# Nanobody variants against a bacterial Smr domain-containing protein

The target is a bacterial Smr domain-containing protein.

Target sequence: MDPVIIPIDGVLDLHTFAPGELKDLMHDYIDACLEAGIHDLRIIHGKGSGVMRARVRSLLKKDPRVAAVEDAPADAGGWGATLVRLNRT

Starting nanobody: DVQLVESGGGLVQAGGSLRLSCAASGFTFSKSNMYWGRQAPGKGREWVSGINHTKNVIYYASSVKGRFTISRDNAKNTLYLQMNNLKPEDTALYYCATKFRRPDNEYAYIGYWGQGTQVTVSS

Folding the sequences together gives this model.
Amino acid sequence: MDPVIIPIDGVLDLHTFAPGELKDLMHDYIDACLEAGIHDLRIIHGKGSGVMRARVRSLLKKDPRVAAVEDAPADAGGWGATLVRLNRT
Amino acid sequence: DVQLVESGGGLVQAGGSLRLSCAASGFTFSKSNMYWGRQAPGKGREWVSGINHTKNVIYYASSVKGRFTISRDNAKNTLYLQMNNLKPEDTALYYCATKFRRPDNEYAYIGYWGQGTQVTVSS
Repeated sequence: MDPVIIPIDGVLDLHTFAPGELKDLMHDYIDACLEAGIHDLRIIHGKGSGVMRARVRSLLKKDPRVAAVEDAPADAGGWGATLVRLNRT
Repeated sequence: DVQLVESGGGLVQAGGSLRLSCAASGFTFSKSNMYWGRQAPGKGREWVSGINHTKNVIYYASSVKGRFTISRDNAKNTLYLQMNNLKPEDTALYYCATKFRRPDNEYAYIGYWGQGTQVTVSS
């Protein structure tokens, strides 16, 4: 019922979203971050079976605005999160 | 042809309010995600707010959260931005925007935006 309000602070939590929403959502979030001067992101997708993680990482690797995709260290979410470095314009 | 026409800008004193409108045509508004951006003189564009086509996801820049409210009326093909408690640093040309996936690369997008409406906040 109520909309989800997403802060533009470099951390995107995907736990509450359907798989079909991810492509547009991640694109919008990355646009907002770039315009805010944020180039280092942490995408929280959860551990589960690894399906969401794989989908997120596939989308990131195909996005021309993304410079690097890395595993998160344990204190930043480990397997349940992915670190992203965006291209500077 | 995609057309986005903003209105509702003007001169207002700090602490005041304005409501911006964006009339959209040339695409299926009800299936398109919509955005507000702004550009102050001598600065780059700043992303302000966004709303998806089903209205269940809303984004705000940290500088406007709690003061600005984005909304849309899909029946009228109109996007809105209610701006309250305006500050001099909100002075900018405000534009609405949309984007579509590129036909040659579905992971990339082509953006469209209007000419903008000027908002000037005096102290």

Every structure and binding effect described here is computed rather than measured.

## 1. Glutamate 106 to leucine and tyrosine 107 to leucine

Engineered into the starting nanobody, our first baseline, the mutations glutamate 106 to leucine and tyrosine 107 to leucine greatly loosen predicted binding. In the binder's CDR3 loop, Glu106 forms a salt bridge with target Lys23, while Tyr107 hydrogen-bonds to and rests against target Lys62. With both leucines, the model finds no reliable binding arrangement. Leucine can make neither polar interaction, which may explain the loss, but the two effects can't be separated. Neither mutation is kept.

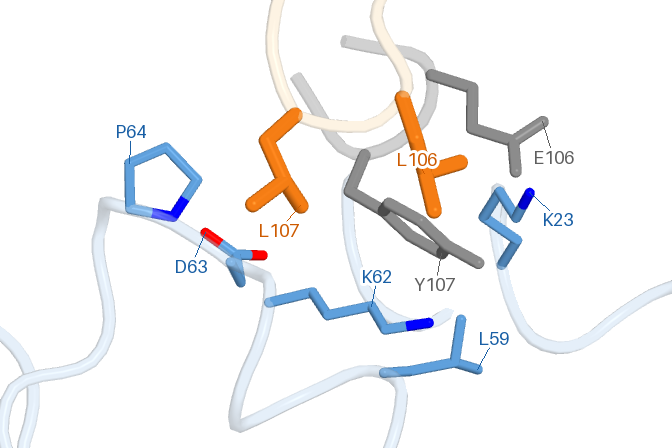
Leucines replacing binder Glu106 and Tyr107, overlaid on the earlier pose, with old side chains gray, new ones orange, and target Lys23, Leu59, Lys62, Asp63 and Pro64 blue. Dashes in these pictures mark polar contacts in a single prediction; the text goes by what most predictions agree on, which may be fewer bonds.

## 2. Lysine 55 to glycine and isoleucine 58 to alanine

Mutate lysine 55 to glycine and isoleucine 58 to alanine, and predicted binding is enhanced. Both CDR2 positions keep their contacts: 55 grazes target Pro3, while 58 sits against Pro3 and pairs its backbone with target Val4 and Ile6.

Elsewhere, binder Asn33 gains a hydrogen bond to target Asp28 as binder Tyr35 loses its hold there. Binder Tyr107 picks up target Asp63 and Pro64, and binder Trp47 loses a backbone hydrogen bond to target Glu35. Smaller side chains may let the nanobody settle differently, though neither mutation can be credited alone. This becomes the baseline.

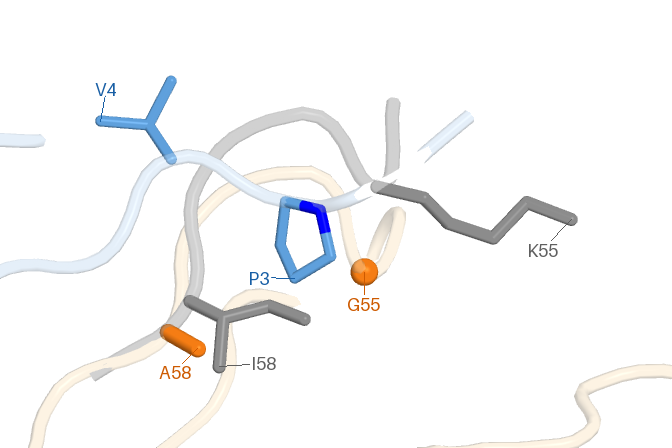
Binder lysine 55 to glycine and isoleucine 58 to alanine, beside target Pro3 and Val4.

## 3. Asparagine 56 to tryptophan and glutamate 106 to tryptophan

Per the model, asparagine 56 to tryptophan plus glutamate 106 to tryptophan probably lowers affinity. Binder Asn56 pairs backbone to backbone with target Val4, and binder Glu106 has its salt bridge to target Lys23 and a backbone hydrogen bond to target His27. The double mutant can't be placed with confidence. Added bulk at either site, or the lost charge, could be responsible. The baseline stands.

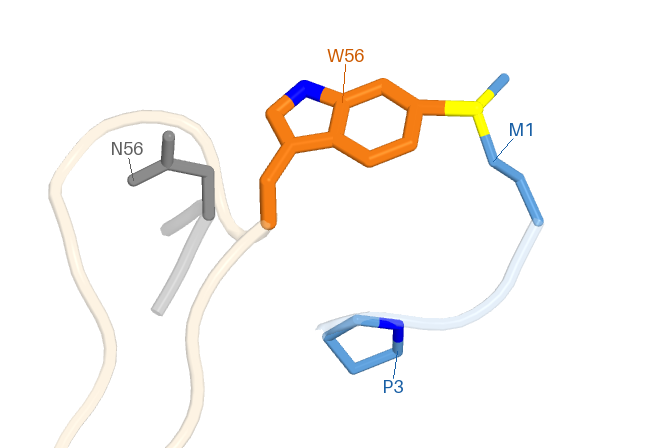
Binder asparagine 56 to tryptophan, near target Met1 and Pro3.

## 4. Tyrosine 109 to threonine

Here's what tyrosine 109 to threonine does to this binder: it raises predicted affinity. Tyr109 in CDR3 hydrogen-bonds to and leans on target His27, whereas threonine makes no consistent contact. Binder Tyr59 also stops touching target Asp28. Since contacts are only lost, they don't explain the gain. Thr109 is carried forward in the new baseline.

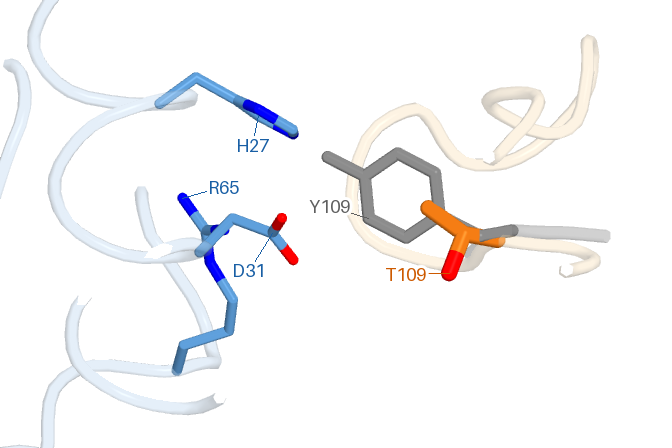
Binder tyrosine 109 to threonine, with target His27, Asp31 and Arg65.

## 5. Tyrosine 107 to glutamate

If you change tyrosine 107 to glutamate, affinity is expected to drop steeply. The baseline's ring lies against target His27, Asp63 and Pro64. Glutamate keeps the Pro64 contact but brings a negative charge close to Asp63, which probably repels it. Binder Arg101 also loses its salt bridge to target Asp28, and binder Glu106 its backbone hydrogen bond to His27. Tyr107 stays.

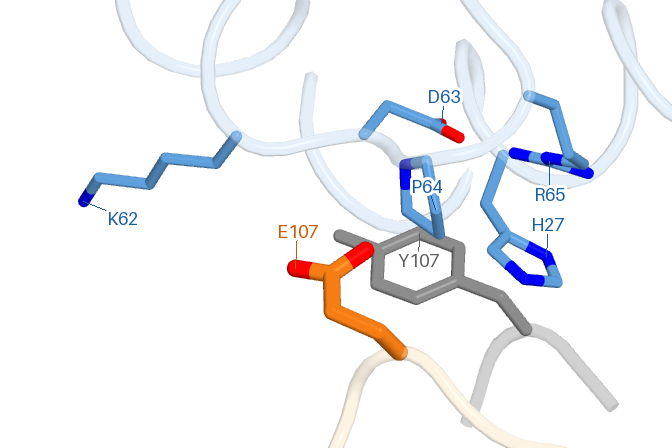
Binder tyrosine 107 to glutamate, among target His27, Lys62, Asp63, Pro64 and Arg65.

## 6. Lysine 99 to tyrosine

Built into the baseline, the lysine 99 to tyrosine mutation loosens modelled binding considerably. Lys99 in CDR3 forms salt bridges with Asp31 and Glu35 on a target helix, and the tyrosine version yields no dependable complex. A neutral ring can't replace that charge pairing, so this acidic patch likely needs a positive partner. Lys99 is retained.

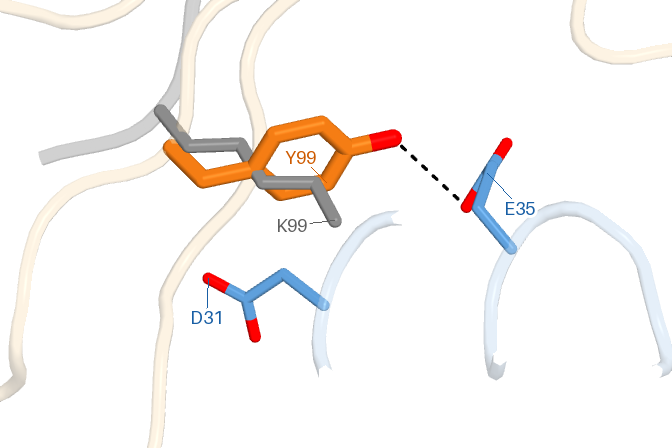
Binder lysine 99 to tyrosine, with target Asp31 and Glu35.

## 7. Tyrosine 107 to lysine

Mutate tyrosine 107 to lysine, and computed binding is greatly diminished. The packing against target His27, Asp63 and Pro64 disappears, and lysine finds no lasting partner. Binder Glu106 lets go of target Lys23 and His27, and binder Arg101 loses its bridge to target Asp28, although binder Tyr59 regains contact with Asp28. With both charges faring badly at 107, the ring's packing looks like the important feature. The baseline is unchanged.

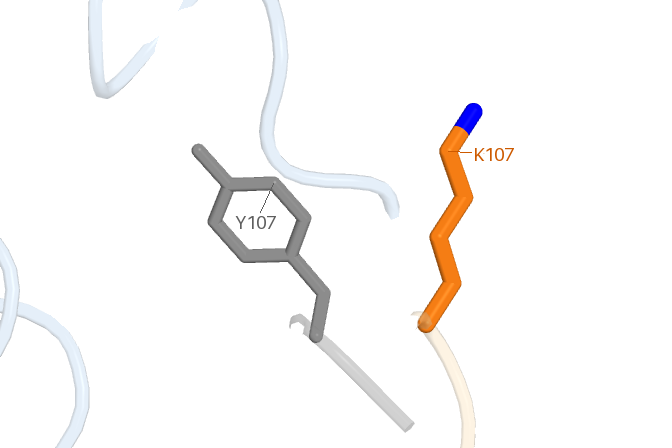
Binder tyrosine 107 to lysine, with the old binder overlaid on the new pose and no target residue near enough to draw.

## 8. Tyrosine 59 to valine

According to the model, tyrosine 59 to valine probably lowers affinity a great deal. Tyr59 in CDR2 nestles against target Ile6, Ile8, Leu25 and Tyr29, a largely hydrophobic patch between strand and helix. The valine design has no convincing docked structure. Valine is hydrophobic too, but presumably too short to span the patch. It isn't kept.

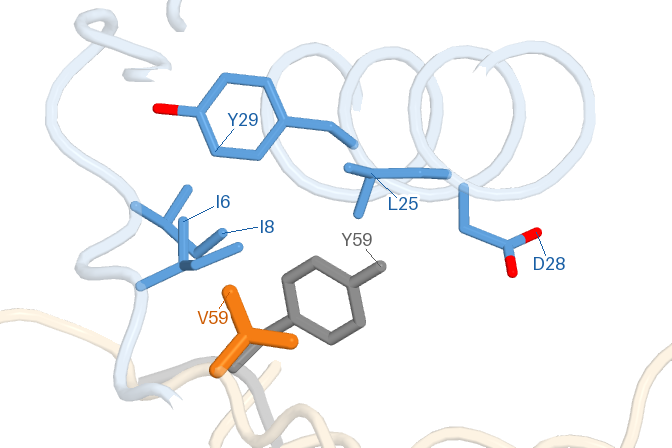
Binder tyrosine 59 to valine, with target Ile6, Ile8, Leu25, Asp28 and Tyr29.

## 9. Tyrosine 59 to histidine

Here's what tyrosine 59 to histidine does: it sharply lowers predicted affinity. The model can't settle on a pose, so there are no new contacts to read. Histidine keeps a ring, but a smaller, more polar one that likely suits the target's Ile6, Ile8 and Leu25 poorly. The baseline keeps tyrosine.

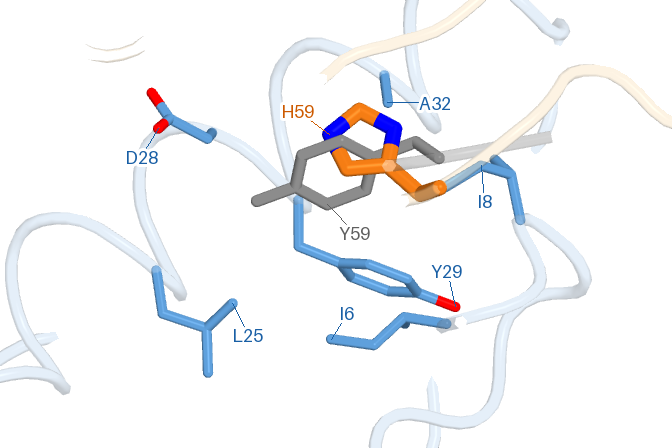
Binder tyrosine 59 to histidine, with target Ile6, Ile8, Leu25, Asp28, Tyr29 and Ala32.

## 10. Tyrosine 59 to leucine

On changing tyrosine 59 to leucine, affinity is predicted to decrease. Leucine still touches target Ile8 and Tyr29 but misses Ile6 and Leu25. That partial hydrophobic fit may be why it costs less than valine or histidine.

Other contacts shift too. Binder Tyr35 regains target Asp28, but binder Lys99, Arg101 and Glu106 lose their links to target Glu35, Asp28 and His27 respectively, and Arg101 ends up near the like-charged target Lys23. The mutation is dropped.

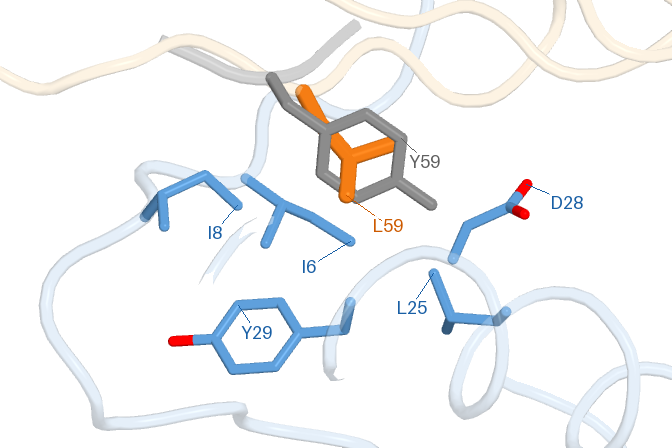
Binder tyrosine 59 to leucine, with target Ile6, Ile8, Leu25, Asp28 and Tyr29.

## 11. Tyrosine 35 to histidine and arginine 101 to threonine

Introduced together, tyrosine 35 to histidine and arginine 101 to threonine severely loosen predicted binding. Tyr35 in CDR1 only brushes target Asp31. Arg101 in CDR3 bridges target Asp24 and Asp28, and both hydrogen-bonds to and lies against target His27. No trustworthy pose emerges for the mutant. Losing arginine is the likelier cause, but this pair doesn't isolate it. Neither mutation goes forward.

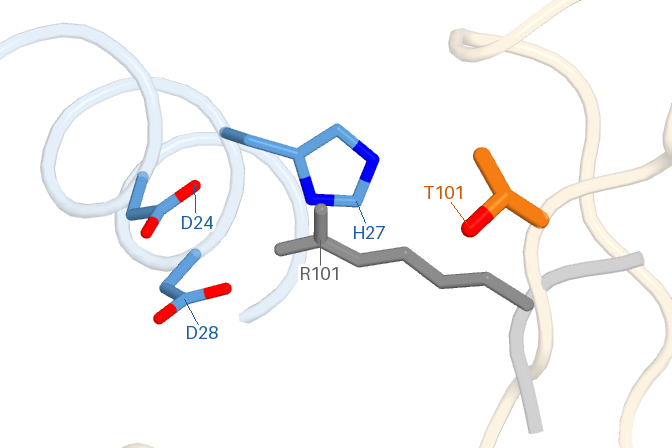
Binder arginine 101 to threonine, with target Asp24, His27 and Asp28.

## 12. Tyrosine 59 to glutamine

Mutate tyrosine 59 to glutamine, and modelled binding is much diminished. The nanobody's placement becomes uncertain. A flexible, polar amide is probably a poor substitute for a broad ring against target Ile6, Ile8, Leu25 and Tyr29. The baseline holds.

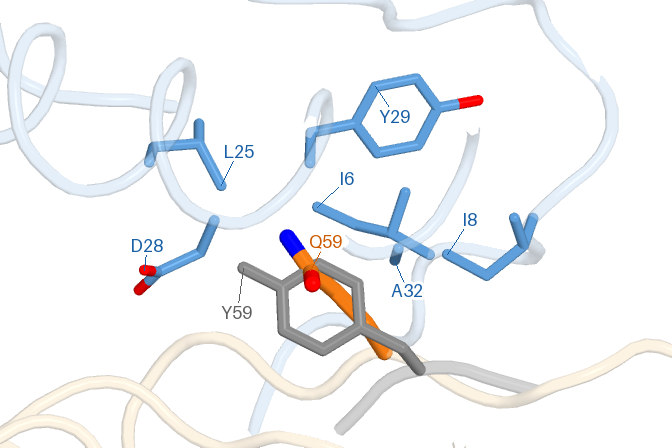
Binder tyrosine 59 to glutamine, with target Ile6, Ile8, Leu25, Asp28, Tyr29 and Ala32.

## 13. Glycine 55 to phenylalanine

Per the model, glycine 55 to phenylalanine probably cuts affinity by a wide margin. Binder Gly55 hardly reaches target Pro3, whereas phenylalanine lies against target Glu21, Asp24 and Leu25. Binder Asn56 also gains contact with Pro3 and hydrogen bonds to the backbone of target Met1 and Asp2. These added contacts don't explain the loss, although CDR2 might benefit from glycine's flexibility. Gly55 stays.

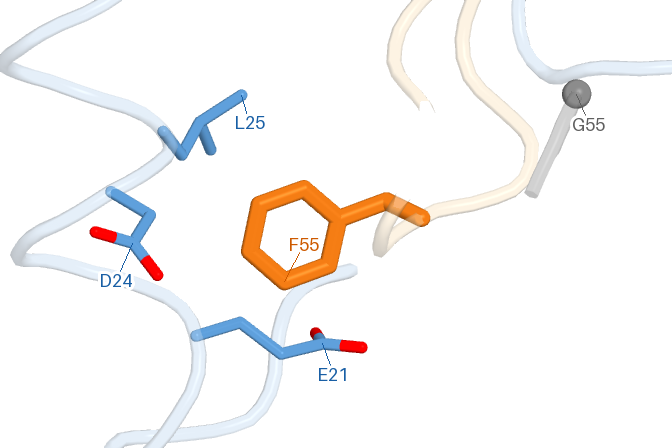
Binder glycine 55 to phenylalanine near target Glu21, Asp24 and Leu25, with the old binder overlaid on the new pose.

## 14. Asparagine 56 to threonine

Here's what asparagine 56 to threonine does to the nanobody: it raises computed affinity. The backbone hydrogen bond to target Val4 persists and nothing else changes, so the contacts offer no explanation. One possibility is that threonine, being beta-branched, favors the extended backbone that pairs with the target's strand. Thr56 joins the baseline.

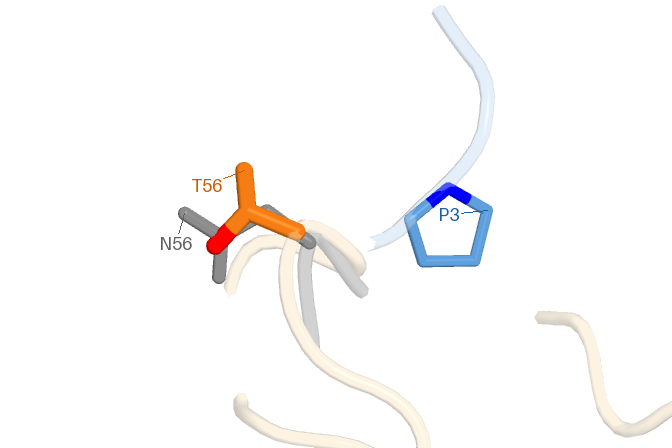
Binder asparagine 56 to threonine, beside target Pro3.

## 15. Threonine 56 to glutamine and tyrosine 59 to methionine

If you change threonine 56 to glutamine and tyrosine 59 to methionine, affinity is expected to fall heavily. Binder Gln56 keeps the backbone bond to target Val4. Binder Met59 still touches target Ile6, Ile8 and Tyr29, but trades Leu25 for Asp28. A flexible chain may fill this patch less well than a ring, and losing threonine may add to the cost. The shares are unknown, and neither mutation is kept.

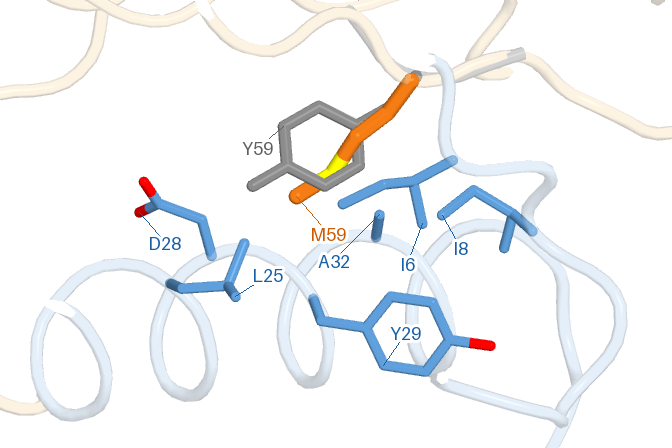
Binder tyrosine 59 to methionine, with target Ile6, Ile8, Leu25, Asp28, Tyr29 and Ala32.

## 16. Arginine 101 to threonine

Engineered into the baseline alone, arginine 101 to threonine greatly loosens predicted binding. The salt bridges to target Asp24 and Asp28 go, as does the contact with His27, and threonine holds nothing steadily. Binder Glu106 and Tyr107 lose His27 as well. New contacts from binder Tyr35 to target Asp28 and from Tyr107 to target Lys62 apparently don't compensate. This suggests that losing the long, positive side chain could suffice to explain design 11. Arg101 stays.

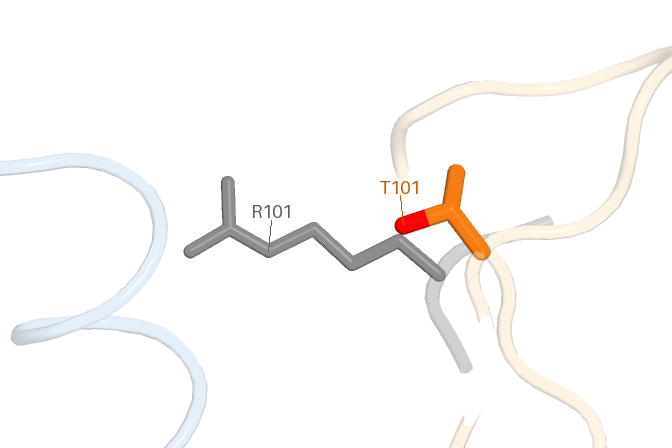
Binder arginine 101 to threonine, with the old binder overlaid on the new pose and no target residue within drawing range.

## 17. Glutamate 106 to proline

Mutate glutamate 106 to proline, and predicted binding is diminished. The backbone hydrogen bond to target His27 survives, but the salt bridge to target Lys23 doesn't. That points to a useful role for the negative charge, though proline's rigidity could also matter. The baseline keeps Glu106.

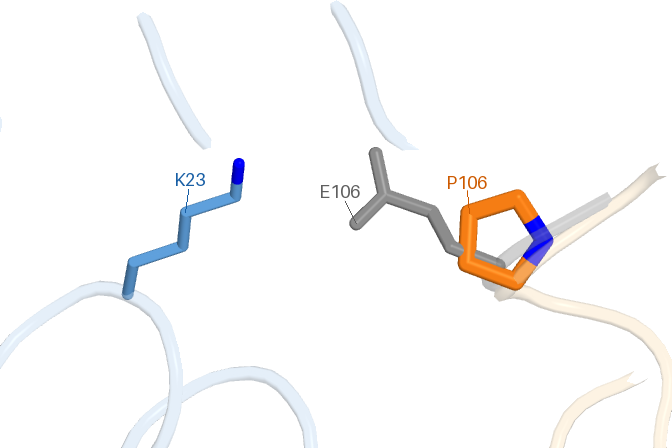
Binder glutamate 106 to proline, with target Lys23.

## 18. Threonine 56 to methionine and arginine 101 to serine

By the model's estimate, threonine 56 to methionine with arginine 101 to serine probably lowers affinity drastically. Binder Met56 keeps the backbone bond to target Val4 and adds contact with target Met1. Binder Ser101 retains none of arginine's hold on target Asp24, His27 and Asp28. Binder Lys65 also leaves target Pro7, and binder Glu106 loses its bond to His27. The result resembles design 16, though methionine may contribute. Both mutations are dropped.

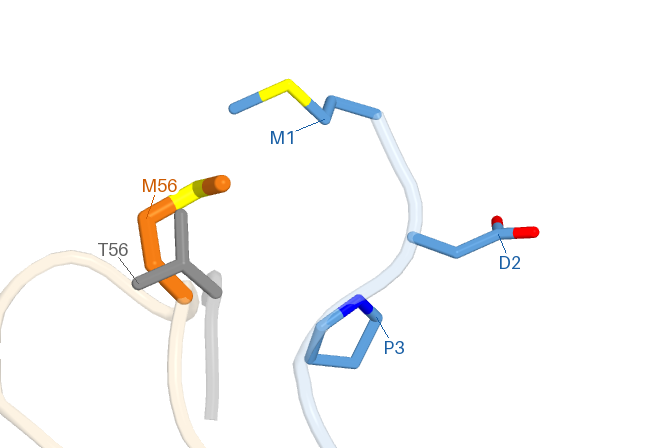
Binder threonine 56 to methionine, near target Met1, Asp2 and Pro3.

## What this target wants from a binder

The best of the series is design 14, which combines lysine 55 to glycine, asparagine 56 to threonine, isoleucine 58 to alanine and tyrosine 109 to threonine. Its predicted binding is far better than the starting nanobody's, and its interface is modelled with confidence.

Final sequence: DVQLVESGGGLVQAGGSLRLSCAASGFTFSKSNMYWGRQAPGKGREWVSGINHTGTVAYYASSVKGRFTISRDNAKNTLYLQMNNLKPEDTALYYCATKFRRPDNEYATIGYWGQGTQVTVSS

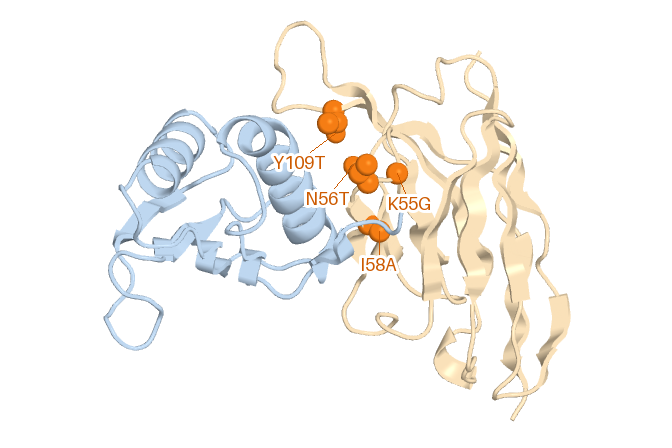
The whole final complex, with the target pale blue, the binder pale orange and side chains that differ from the start as orange spheres.

Along the target's N-terminal strand, the predictions favor backbone pairing. Binder Thr56, Ala58 and Tyr60 hydrogen-bond along target Val4, Ile6 and Ile8. Threonine is preferred over asparagine at 56, and the small Gly55 and Ala58 are favored as a pair.

They also favor tyrosine at binder positions 59 and 107. Tyr59 covers target Ile6, Ile8, Leu25 and Tyr29, while Tyr107 lies against target His27, Asp63, Pro64 and Arg65. Every design replacing either ring is predicted to bind less well.

Along the target's mostly acidic helix, they favor complementary charges: binder Lys99 for target Asp31 and Glu35, Arg101 for target Asp24 and Asp28, and Glu106 for target Lys23. Binder Asn33 and Trp47 touch this helix too, but no design tests them.

The predictions argue against removing those charges, putting a charged side chain at 107, using a smaller or more polar one at 59, or placing a bulky ring at 55. They also caution against chasing contacts for their own sake: Phe55 adds them and weakens modelled binding, while Thr109 gives them up and strengthens it.